# Mutations in a minibinder against SAP18

The binder covered a surface of SAP18, a histone deacetylase complex subunit, made up of an exposed strand edge, a neighboring helix and a loop. Every structure and binding effect described here was inferred by computation, and none was observed experimentally.

Target sequence: MALESRITQEEIKKEPEKPIDREKTCPLLLRVFTTNNGRHHRVDEFNRGNVPSSELQIYTWMDATLKELTGLVKEVYPDARKKGTMFNFAIVFPDNRSKMYRLKDIGSTVSGRKGTDDAMTLQSQRFQIGDYLDIAITPPNRASLLGPRMRPF

Starting sequence of the 77-residue binder: SEKLTIEEVKKRLEELEKKVENGEEVDKKELKLLLENAFDKLRNSTDEKEREELFDILRRLAKVLGGKGKGMVFKKQ

Predicted structure:
Amino acid sequence: MALESRITQEEIKKEPEKPIDREKTCPLLLRVFTTNNGRHHRVDEFNRGNVPSSELQIYTWMDATLKELTGLVKEVYPDARKKGTMFNFAIVFPDNRSKMYRLKDIGSTVSGRKGTDDAMTLQSQRFQIGDYLDIAITPPNRASLLGPRMRPF
Amino acid sequence: SEKLTIEEVKKRLEELEKKVENGEEVDKKELKLLLENAFDKLRNSTDEKEREELFDILRRLAKVLGGKGKGMVFKKQ
Repeated sequence: MALESRITQEEIKKEPEKPIDREKTCPLLLRVFTTNNGRHHRVDEFNRGNVPSSELQIYTWMDATLKELTGLVKEVYPDARKKGTMFNFAIVFPDNRSKMYRLKDIGSTVSGRKGTDDAMTLQSQRFQIGDYLDIAITPPNRASLLGPRMRPF
Repeated sequence: SEKLTIEEVKKRLEELEKKVENGEEVDKKELKLLLENAFDKLRNSTDEKEREELFDILRRLAKVLGGKGKGMVFKKQ
């Protein structure tokens, strides 16, 4: 399994991405975990069959983009639609040697702004069935509160 | 969650499909129930004919999911 997976990853890098016909392709179930403090969950929260309590279940396809996934998260958490809200995406996956989970940052989106990672897909980041997605949400007010303090006298 | 047989899933799926054809709103809880049952059965199935049937059910559910080709999200209780 692990050797086959590594070889497949290298072969996938060299092949063009296959288009997905969503009307003919079974969806996958993404188990997604969110925070609201800008920090990802600790990897040890995923060990020994455990998961964090803030689970979202997303039925989607491997060509889902970070922008699309952000939109789905906003359906559950409308406050995250506020301009400037940041979404940091990470894949949480098991290390096949240690059987411990690891976290790989993959990209980010920001509400109300176009970003270079918006079009990034799960497929392009080699998301595998059984992996988790962890999304660290940063509300916009943290940064904006610091800006004008130096002005008023 | 409620456990359904494959025949019950198919029957309810037909009803959802009719609602979509008629332009009616689809109940998200019903869609979630059918998705959960289909995935659970597929995970536990080793029969080739049954698995083909479940893949067909999931493709049909995918059409209901995405009138616009978008995924669907549910908060776990």

Binder residues 72–76 ran along target residues 55–59, joined to them by backbone hydrogen bonds. The binder's second and third helices lay against target Tyr59, Trp61 and residues 24–28. Each step made one mutation in the incumbent, the best design up to that point, and was judged against it.

## Step 1: glycine in place of Ala62

Binder Ala62, in the third helix, rested against target Pro27. With glycine there, predicted binding was stronger, and the mutation was carried forward. Gly62 only grazed target Arg22, Pro27 and Trp61. The contacts did not explain the gain, though removing the methyl group may have let the helix settle more comfortably.

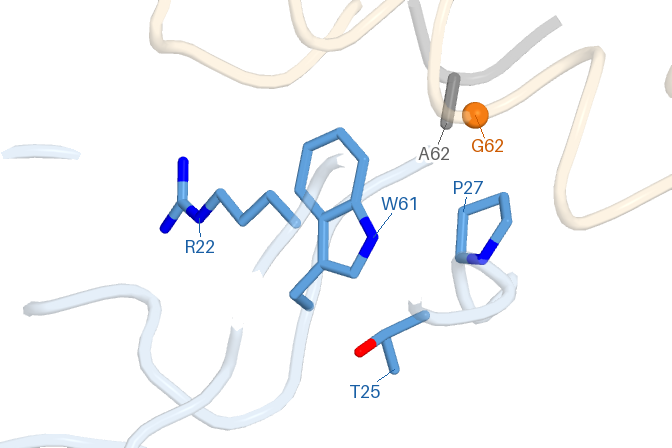
Glycine in place of binder Ala62 near target Arg22, Thr25, Pro27 and Trp61, with the old side chain gray, the new one orange and target residues blue. Throughout, dashed lines are the polar contacts of just the one model drawn; the text follows the consensus of the predictions, so the two can differ.

## Step 2: leucine in place of Gly66

One helical turn further on, binder Gly66 made only glancing contact with target Trp61. Leucine improved predicted binding and joined the incumbent. It lay against target Arg22, Glu23 and Trp61, probably covering the indole ring and the aliphatic parts of the charged side chains. The gain came despite the loss of binder Phe39's contact with target Pro27 and binder Gly71's backbone hydrogen bond to target Glu68.

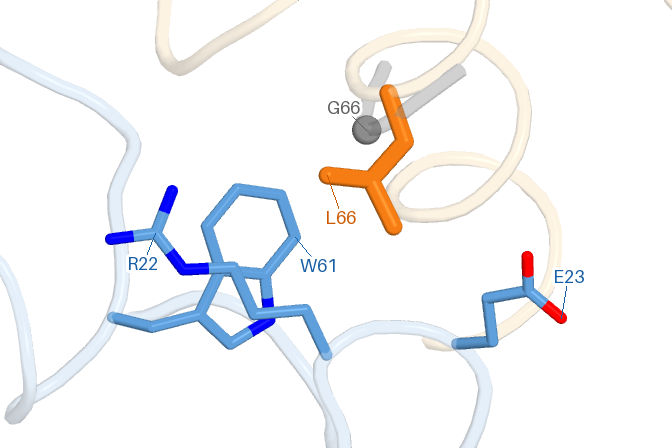
Leucine in place of binder Gly66, with target Arg22, Glu23 and Trp61.

## Step 3: serine in place of Gly71

Binder Gly71, in the loop before the strand, skirted target Tyr59, Trp61, Glu68 and Leu72. Predicted binding was weaker with serine, so glycine stayed. Ser71 formed hydrogen bonds to target Thr60 and Glu68 and pressed against Thr60 and Leu72. These additions may have been outweighed by crowding or by backbone strain that glycine avoids.

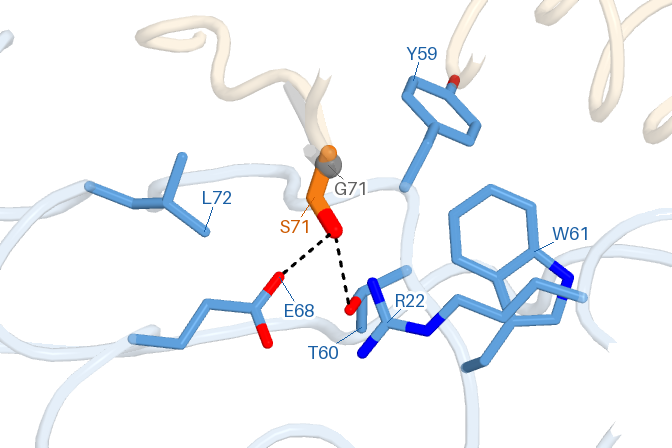
Serine in place of binder Gly71, with target Arg22, Tyr59, Thr60, Trp61, Glu68 and Leu72.

## Step 4: glutamate in place of Phe55

Binder Phe55, in the third helix, touched target Cys26. Glutamate left predicted binding essentially unchanged and was not adopted. It still reached Cys26, suggesting that this contact did not require an aromatic ring. Binder Phe39 regained target Pro27, and binder Lys75 met target Tyr77, without net benefit.

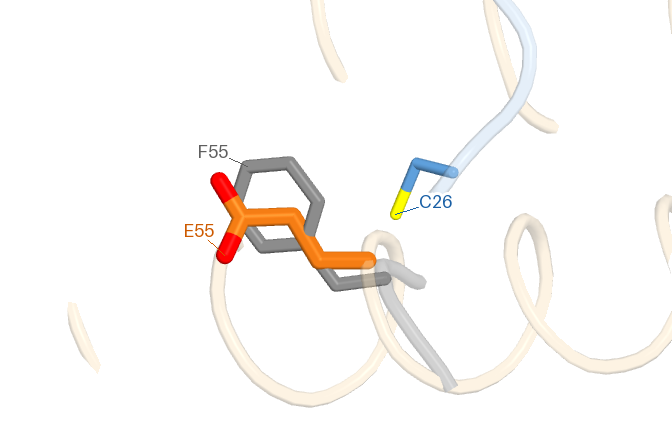
Glutamate in place of binder Phe55, beside target Cys26.

## Step 5: glutamate in place of Leu66

Binder Leu66 lay across target Arg22, Glu23 and Trp61. The mutation reduced predicted binding, and leucine was retained. Glutamate kept Arg22 and Glu23 but lost Trp61. A carboxylate was probably a poor cover for the indole, and it made no salt bridge with the arginine in compensation.

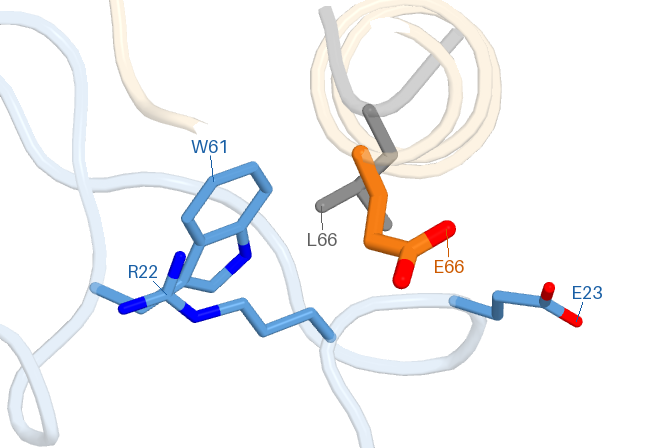
Glutamate in place of binder Leu66, with target Arg22, Glu23 and Trp61.

## Step 6: methionine in place of Glu2

Binder Glu2, near the amino terminus, had no lasting contact with the target. Predicted binding was about the same with methionine, and the incumbent stood. The new residue also stayed clear of the interface, which likely explained the indifference.

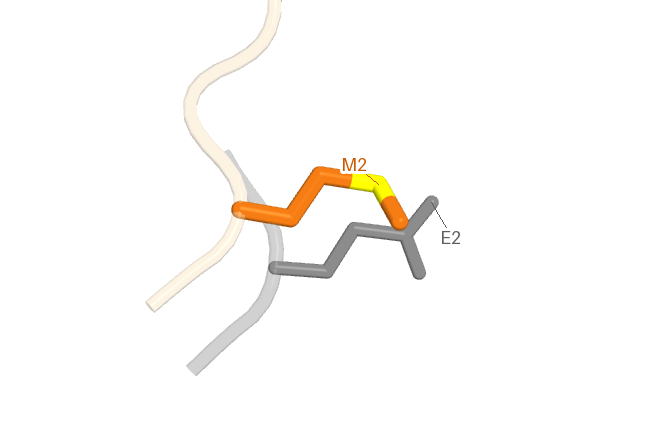
Methionine in place of binder Glu2, with no target residue near enough to draw.

## Step 7: leucine in place of Phe74

In the binder's strand, Phe74 shared a backbone hydrogen bond with target Gln57 and set its ring against Tyr59. Leucine made predicted binding much weaker and was discarded. The hydrogen bond survived, but the Tyr59 contact disappeared, as did binder Leu65's contact with target Pro27. Strand pairing apparently needed the support of aromatic packing that the smaller leucine could not supply.

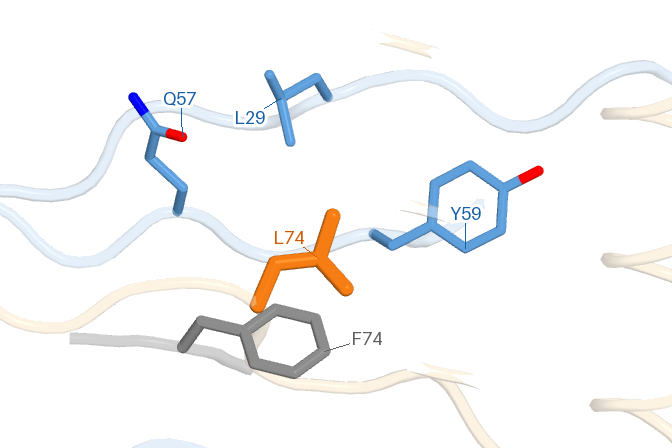
Leucine in place of binder Phe74, with target Leu29, Gln57 and Tyr59.

## Step 8: isoleucine in place of Arg59

Binder Arg59, in the third helix, leaned on target Lys24. Predicted binding was little changed by isoleucine, so arginine remained. Ile59 touched both target Lys24 and Cys26, and binder Phe39 regained target Pro27. Neither the extra packing nor the removal of a positive charge near the lysine seemed to matter much.

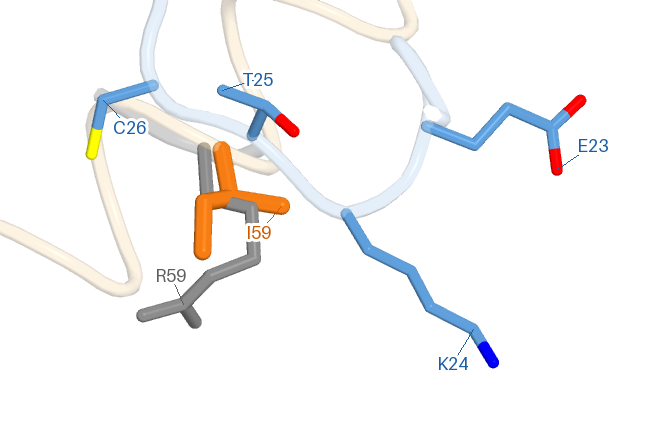
Isoleucine in place of binder Arg59, with target Glu23, Lys24, Thr25 and Cys26.

## Step 9: aspartate in place of Glu36

From the second helix, binder Glu36 scarcely reached target Gln57 and Tyr59. Aspartate gave stronger predicted binding, and this design became the incumbent. Asp36 formed a hydrogen bond to target Tyr59, while binder Lys32 gained hydrogen bonds to target Gln57 and Tyr59 and lay against the tyrosine. The shorter side chain probably placed the same charge where it could organize this polar network.

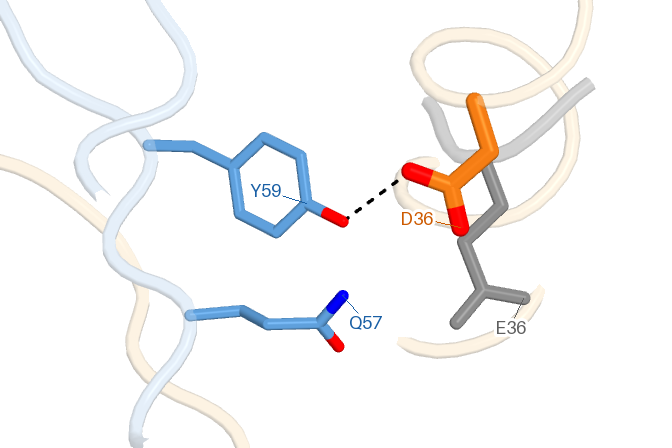
Aspartate in place of binder Glu36, with target Gln57 and Tyr59.

## Step 10: glutamate in place of Phe55

Binder Phe55 still touched target Cys26 when this mutation was repeated in the design carrying Asp36. Predicted binding was again effectively unchanged, and phenylalanine stayed. Glutamate preserved the Cys26 contact, supporting the view that the position tolerated very different chemistry.

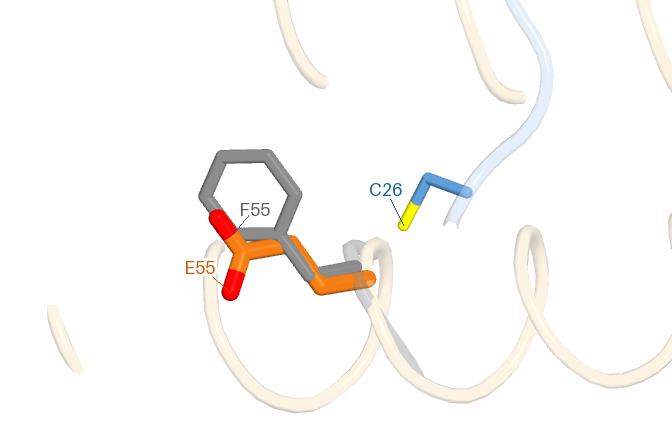
Glutamate in place of binder Phe55 in the Asp36 design, beside target Cys26.

## Step 11: methionine in place of Leu65

Binder Leu65, in the third helix, nestled against target Tyr59 and Trp61. The exchange had no clear effect on predicted binding and was not kept. Methionine held both contacts and added target Pro27, while binder Lys63 lost target Glu23. Either hydrophobic side chain appeared adequate for these rings.

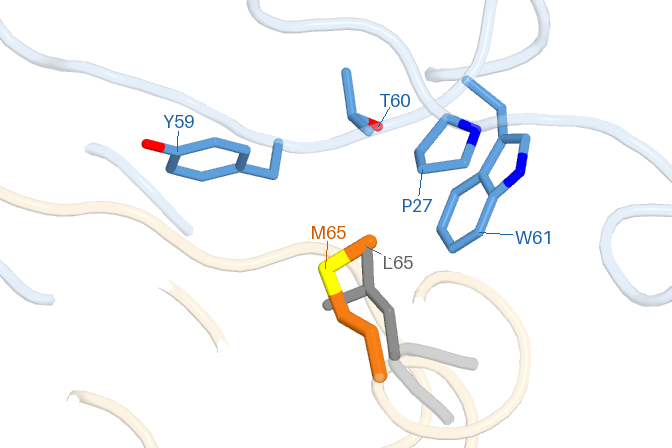
Methionine in place of binder Leu65, with target Pro27, Tyr59, Thr60 and Trp61.

## Step 12: tryptophan in place of Leu66

Binder Leu66 covered target Arg22, Glu23 and Trp61. With tryptophan, predicted binding was roughly unchanged, and leucine remained. Trp66 met the same residues, and binder Lys70 traded its contact with target Glu68 for a salt bridge to Glu75. The site seemed to accept a larger hydrophobic group without rewarding it.

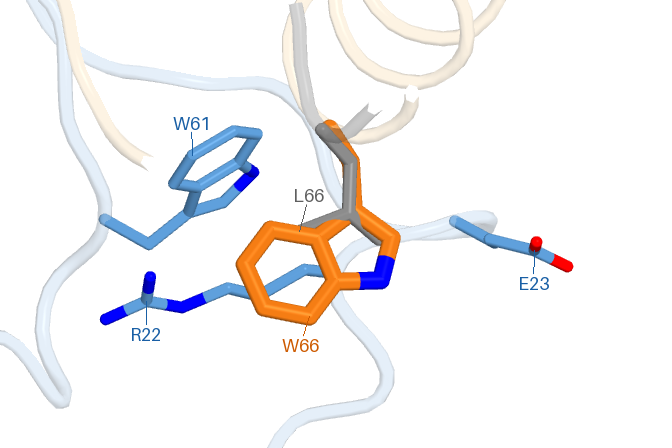
Tryptophan in place of binder Leu66, with target Arg22, Glu23 and Trp61.

## Step 13: serine in place of Gly71

In the Asp36 design, binder Gly71 brushed target Tyr59 and Leu72. This time serine greatly reduced predicted binding and was again rejected. It made the same hydrogen bonds to target Thr60 and Glu68, and binder Lys75 gained target Tyr77. However, binder Lys70 lost target Glu68 and binder Met72 lost its packing against target Tyr59, suggesting that a side chain here disturbed the flanking residues.

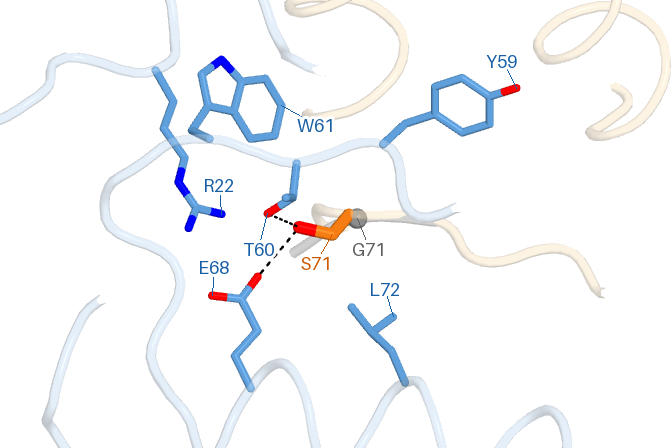
Serine in place of binder Gly71 in the Asp36 design, with target Arg22, Tyr59, Thr60, Trp61, Glu68 and Leu72.

## Step 14: threonine in place of Leu66

Binder Leu66 sat against target Arg22, Glu23 and Trp61. Predicted binding was far weaker with threonine, which was dropped. Thr66 touched the same residues, so its own contacts did not explain the loss. Binder Lys32 lost its hold on target Tyr59, and binder Lys70 shifted from target Glu68 to Glu75. Small, polar and beta-branched, threonine may have suited both the patch and the helix poorly.

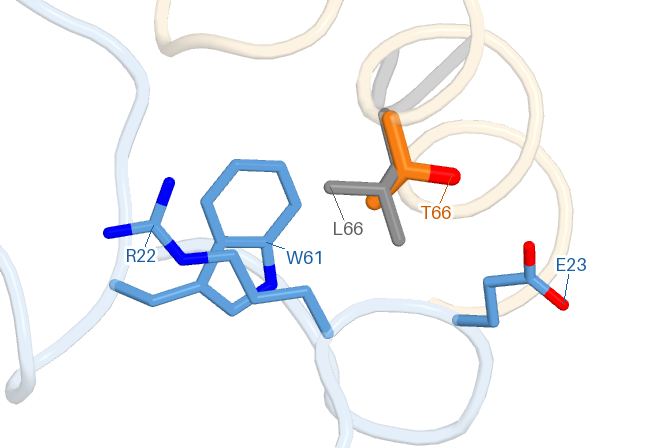
Threonine in place of binder Leu66, with target Arg22, Glu23 and Trp61.

## Step 15: isoleucine in place of Leu35

Binder Leu35, in the second helix, abutted target Tyr59. Its isomer left predicted binding about level and was not adopted. Ile35 kept the tyrosine contact, which apparently tolerated either shape. Binder Phe39 lost target Pro27 and binder Phe55 lost target Cys26 at no evident cost.

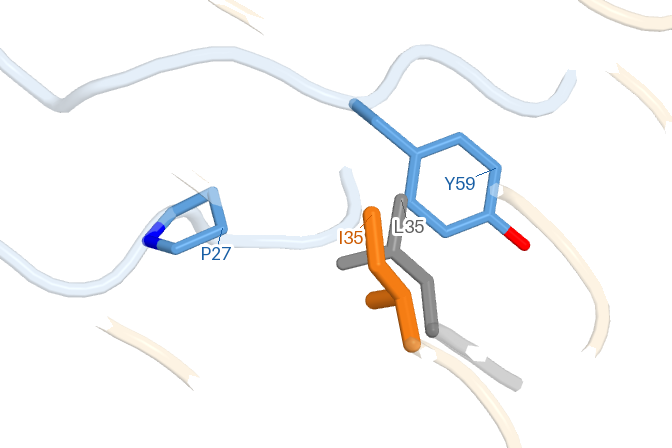
Isoleucine in place of binder Leu35, with target Pro27 and Tyr59.

## Step 16: tryptophan in place of Phe39

Binder Phe39, also in the second helix, fitted among target Pro27, Leu28, Leu29 and Tyr59. Tryptophan reduced predicted binding, so phenylalanine was retained. Trp39 kept both leucines and reached target Ile7, but left Pro27 and Tyr59. Although binder Leu35 gained a backbone hydrogen bond to target Tyr59, binder Lys32 lost its hold on that residue and binder Met72 stopped packing against it. The larger ring probably unsettled the cluster around the tyrosine.

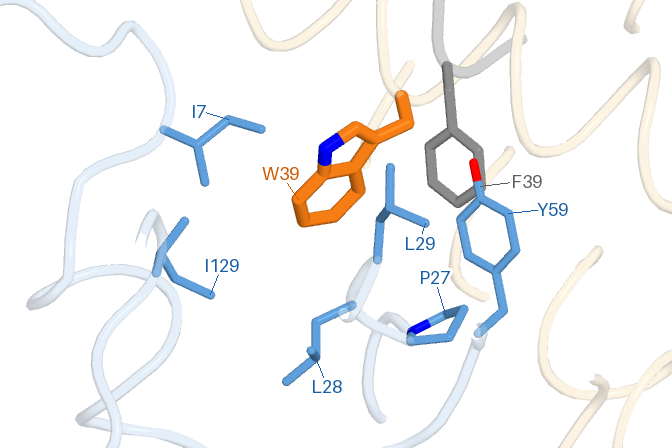
Tryptophan in place of binder Phe39, with target Ile7, Pro27, Leu28, Leu29, Tyr59 and Ile129.

## Step 17: lysine in place of Leu66

Binder Leu66 spanned target Arg22, Glu23 and Trp61. Lysine gave weaker predicted binding, and the incumbent was kept. Lys66 maintained these contacts, while binder Lys63 lost target Glu23. Since glutamate had also fared poorly, the patch seemed to prefer hydrophobic bulk to either charge.

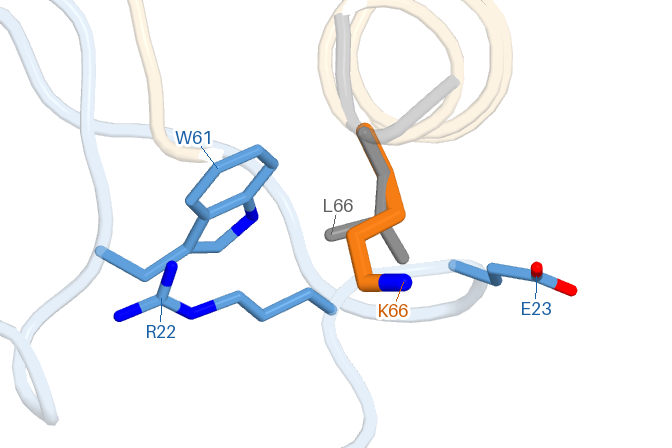
Lysine in place of binder Leu66, with target Arg22, Glu23 and Trp61.

## Step 18: valine in place of Gly71

Binder Gly71 lightly touched target Tyr59 and Leu72. Predicted binding was sharply reduced by valine, and glycine stayed. Val71 made no persistent target contact, binder Lys32 lost target Tyr59, and binder Lys70 lost target Glu68. Together with serine, this suggested that the loop needed glycine's small size or backbone freedom.

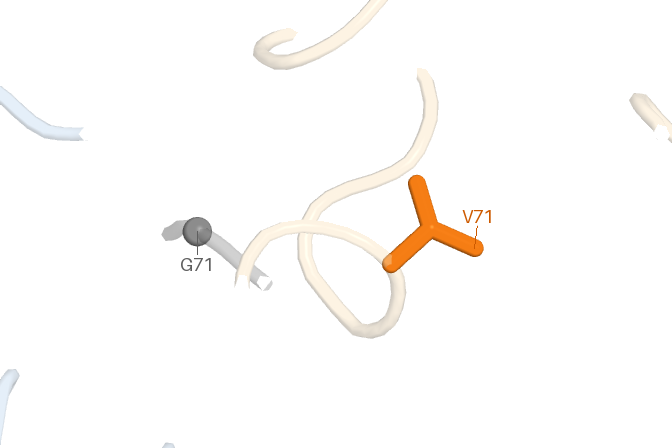
Valine in place of binder Gly71, with the old binder laid onto the new pose and no target residue near enough to draw.

## Step 19: histidine in place of Phe39

Binder Phe39 contacted target Pro27, Leu28, Leu29 and Tyr59. With histidine, predicted binding was weaker, and the mutation was set aside. His39 kept only Leu29 and Tyr59, and binder Lys32 and Met72 lost the same Tyr59 contacts as with tryptophan. A smaller, more polar ring likely filled this hydrophobic site less well.

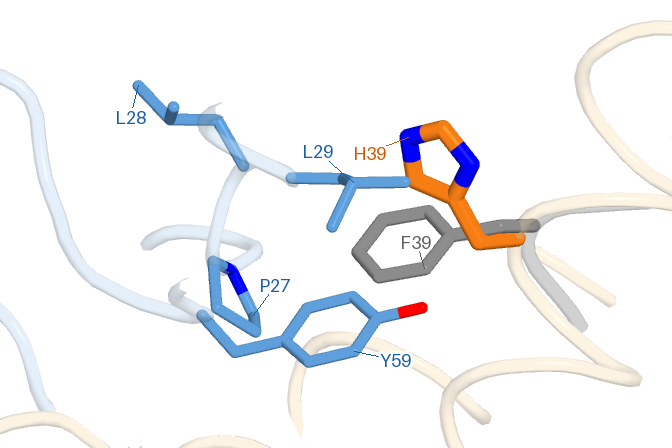
Histidine in place of binder Phe39, with target Pro27, Leu28, Leu29 and Tyr59.

## The best design

The best design was that of step 9, carrying Gly62, Leu66 and Asp36. Its predicted binding was much stronger than that of the starting design, and its interface was modelled with confidence.

Final sequence: SEKLTIEEVKKRLEELEKKVENGEEVDKKELKLLLDNAFDKLRNSTDEKEREELFDILRRLGKVLLGKGKGMVFKKQ

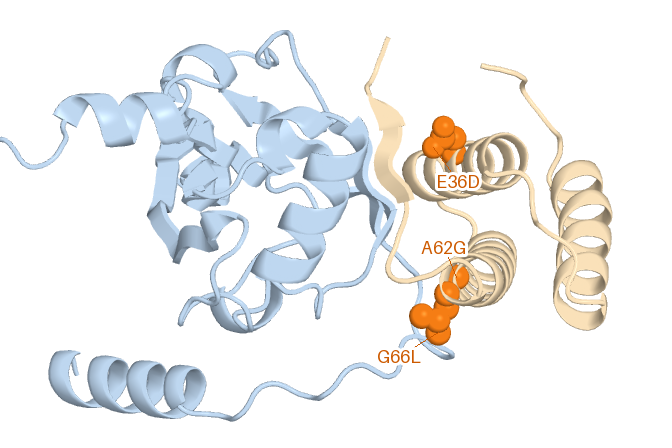
The final complex, with the target pale blue, the binder pale orange and the side chains that differ from the start as orange spheres.

## What the predictions favored

The predictions favored a binder strand paired with the target's strand edge, with side chains gathered around target Tyr59. Binder Phe74 and Phe39 were preferred to every replacement tried, and the short acid Asp36 supported hydrogen bonding to the tyrosine alongside binder Lys32. Binder positions 35 and 65 each accepted a similar hydrophobic residue. Binder Val73, against target Ile58, Leu72, Glu75 and Val76, and binder Lys76, in a salt bridge with target Glu55, also lay in the interface but were never varied.

Over target Arg22, Glu23 and Trp61, the predictions favored a large hydrophobic residue, leucine or tryptophan, at binder position 66. Glycine was preferred at binder positions 62 and 71, while the changes tried at 2, 55 and 59 made little difference. The choices to avoid were charge or small size at 66, leucine at 74, a larger or more polar ring at 39, and a side chain at 71, even one that added hydrogen bonds.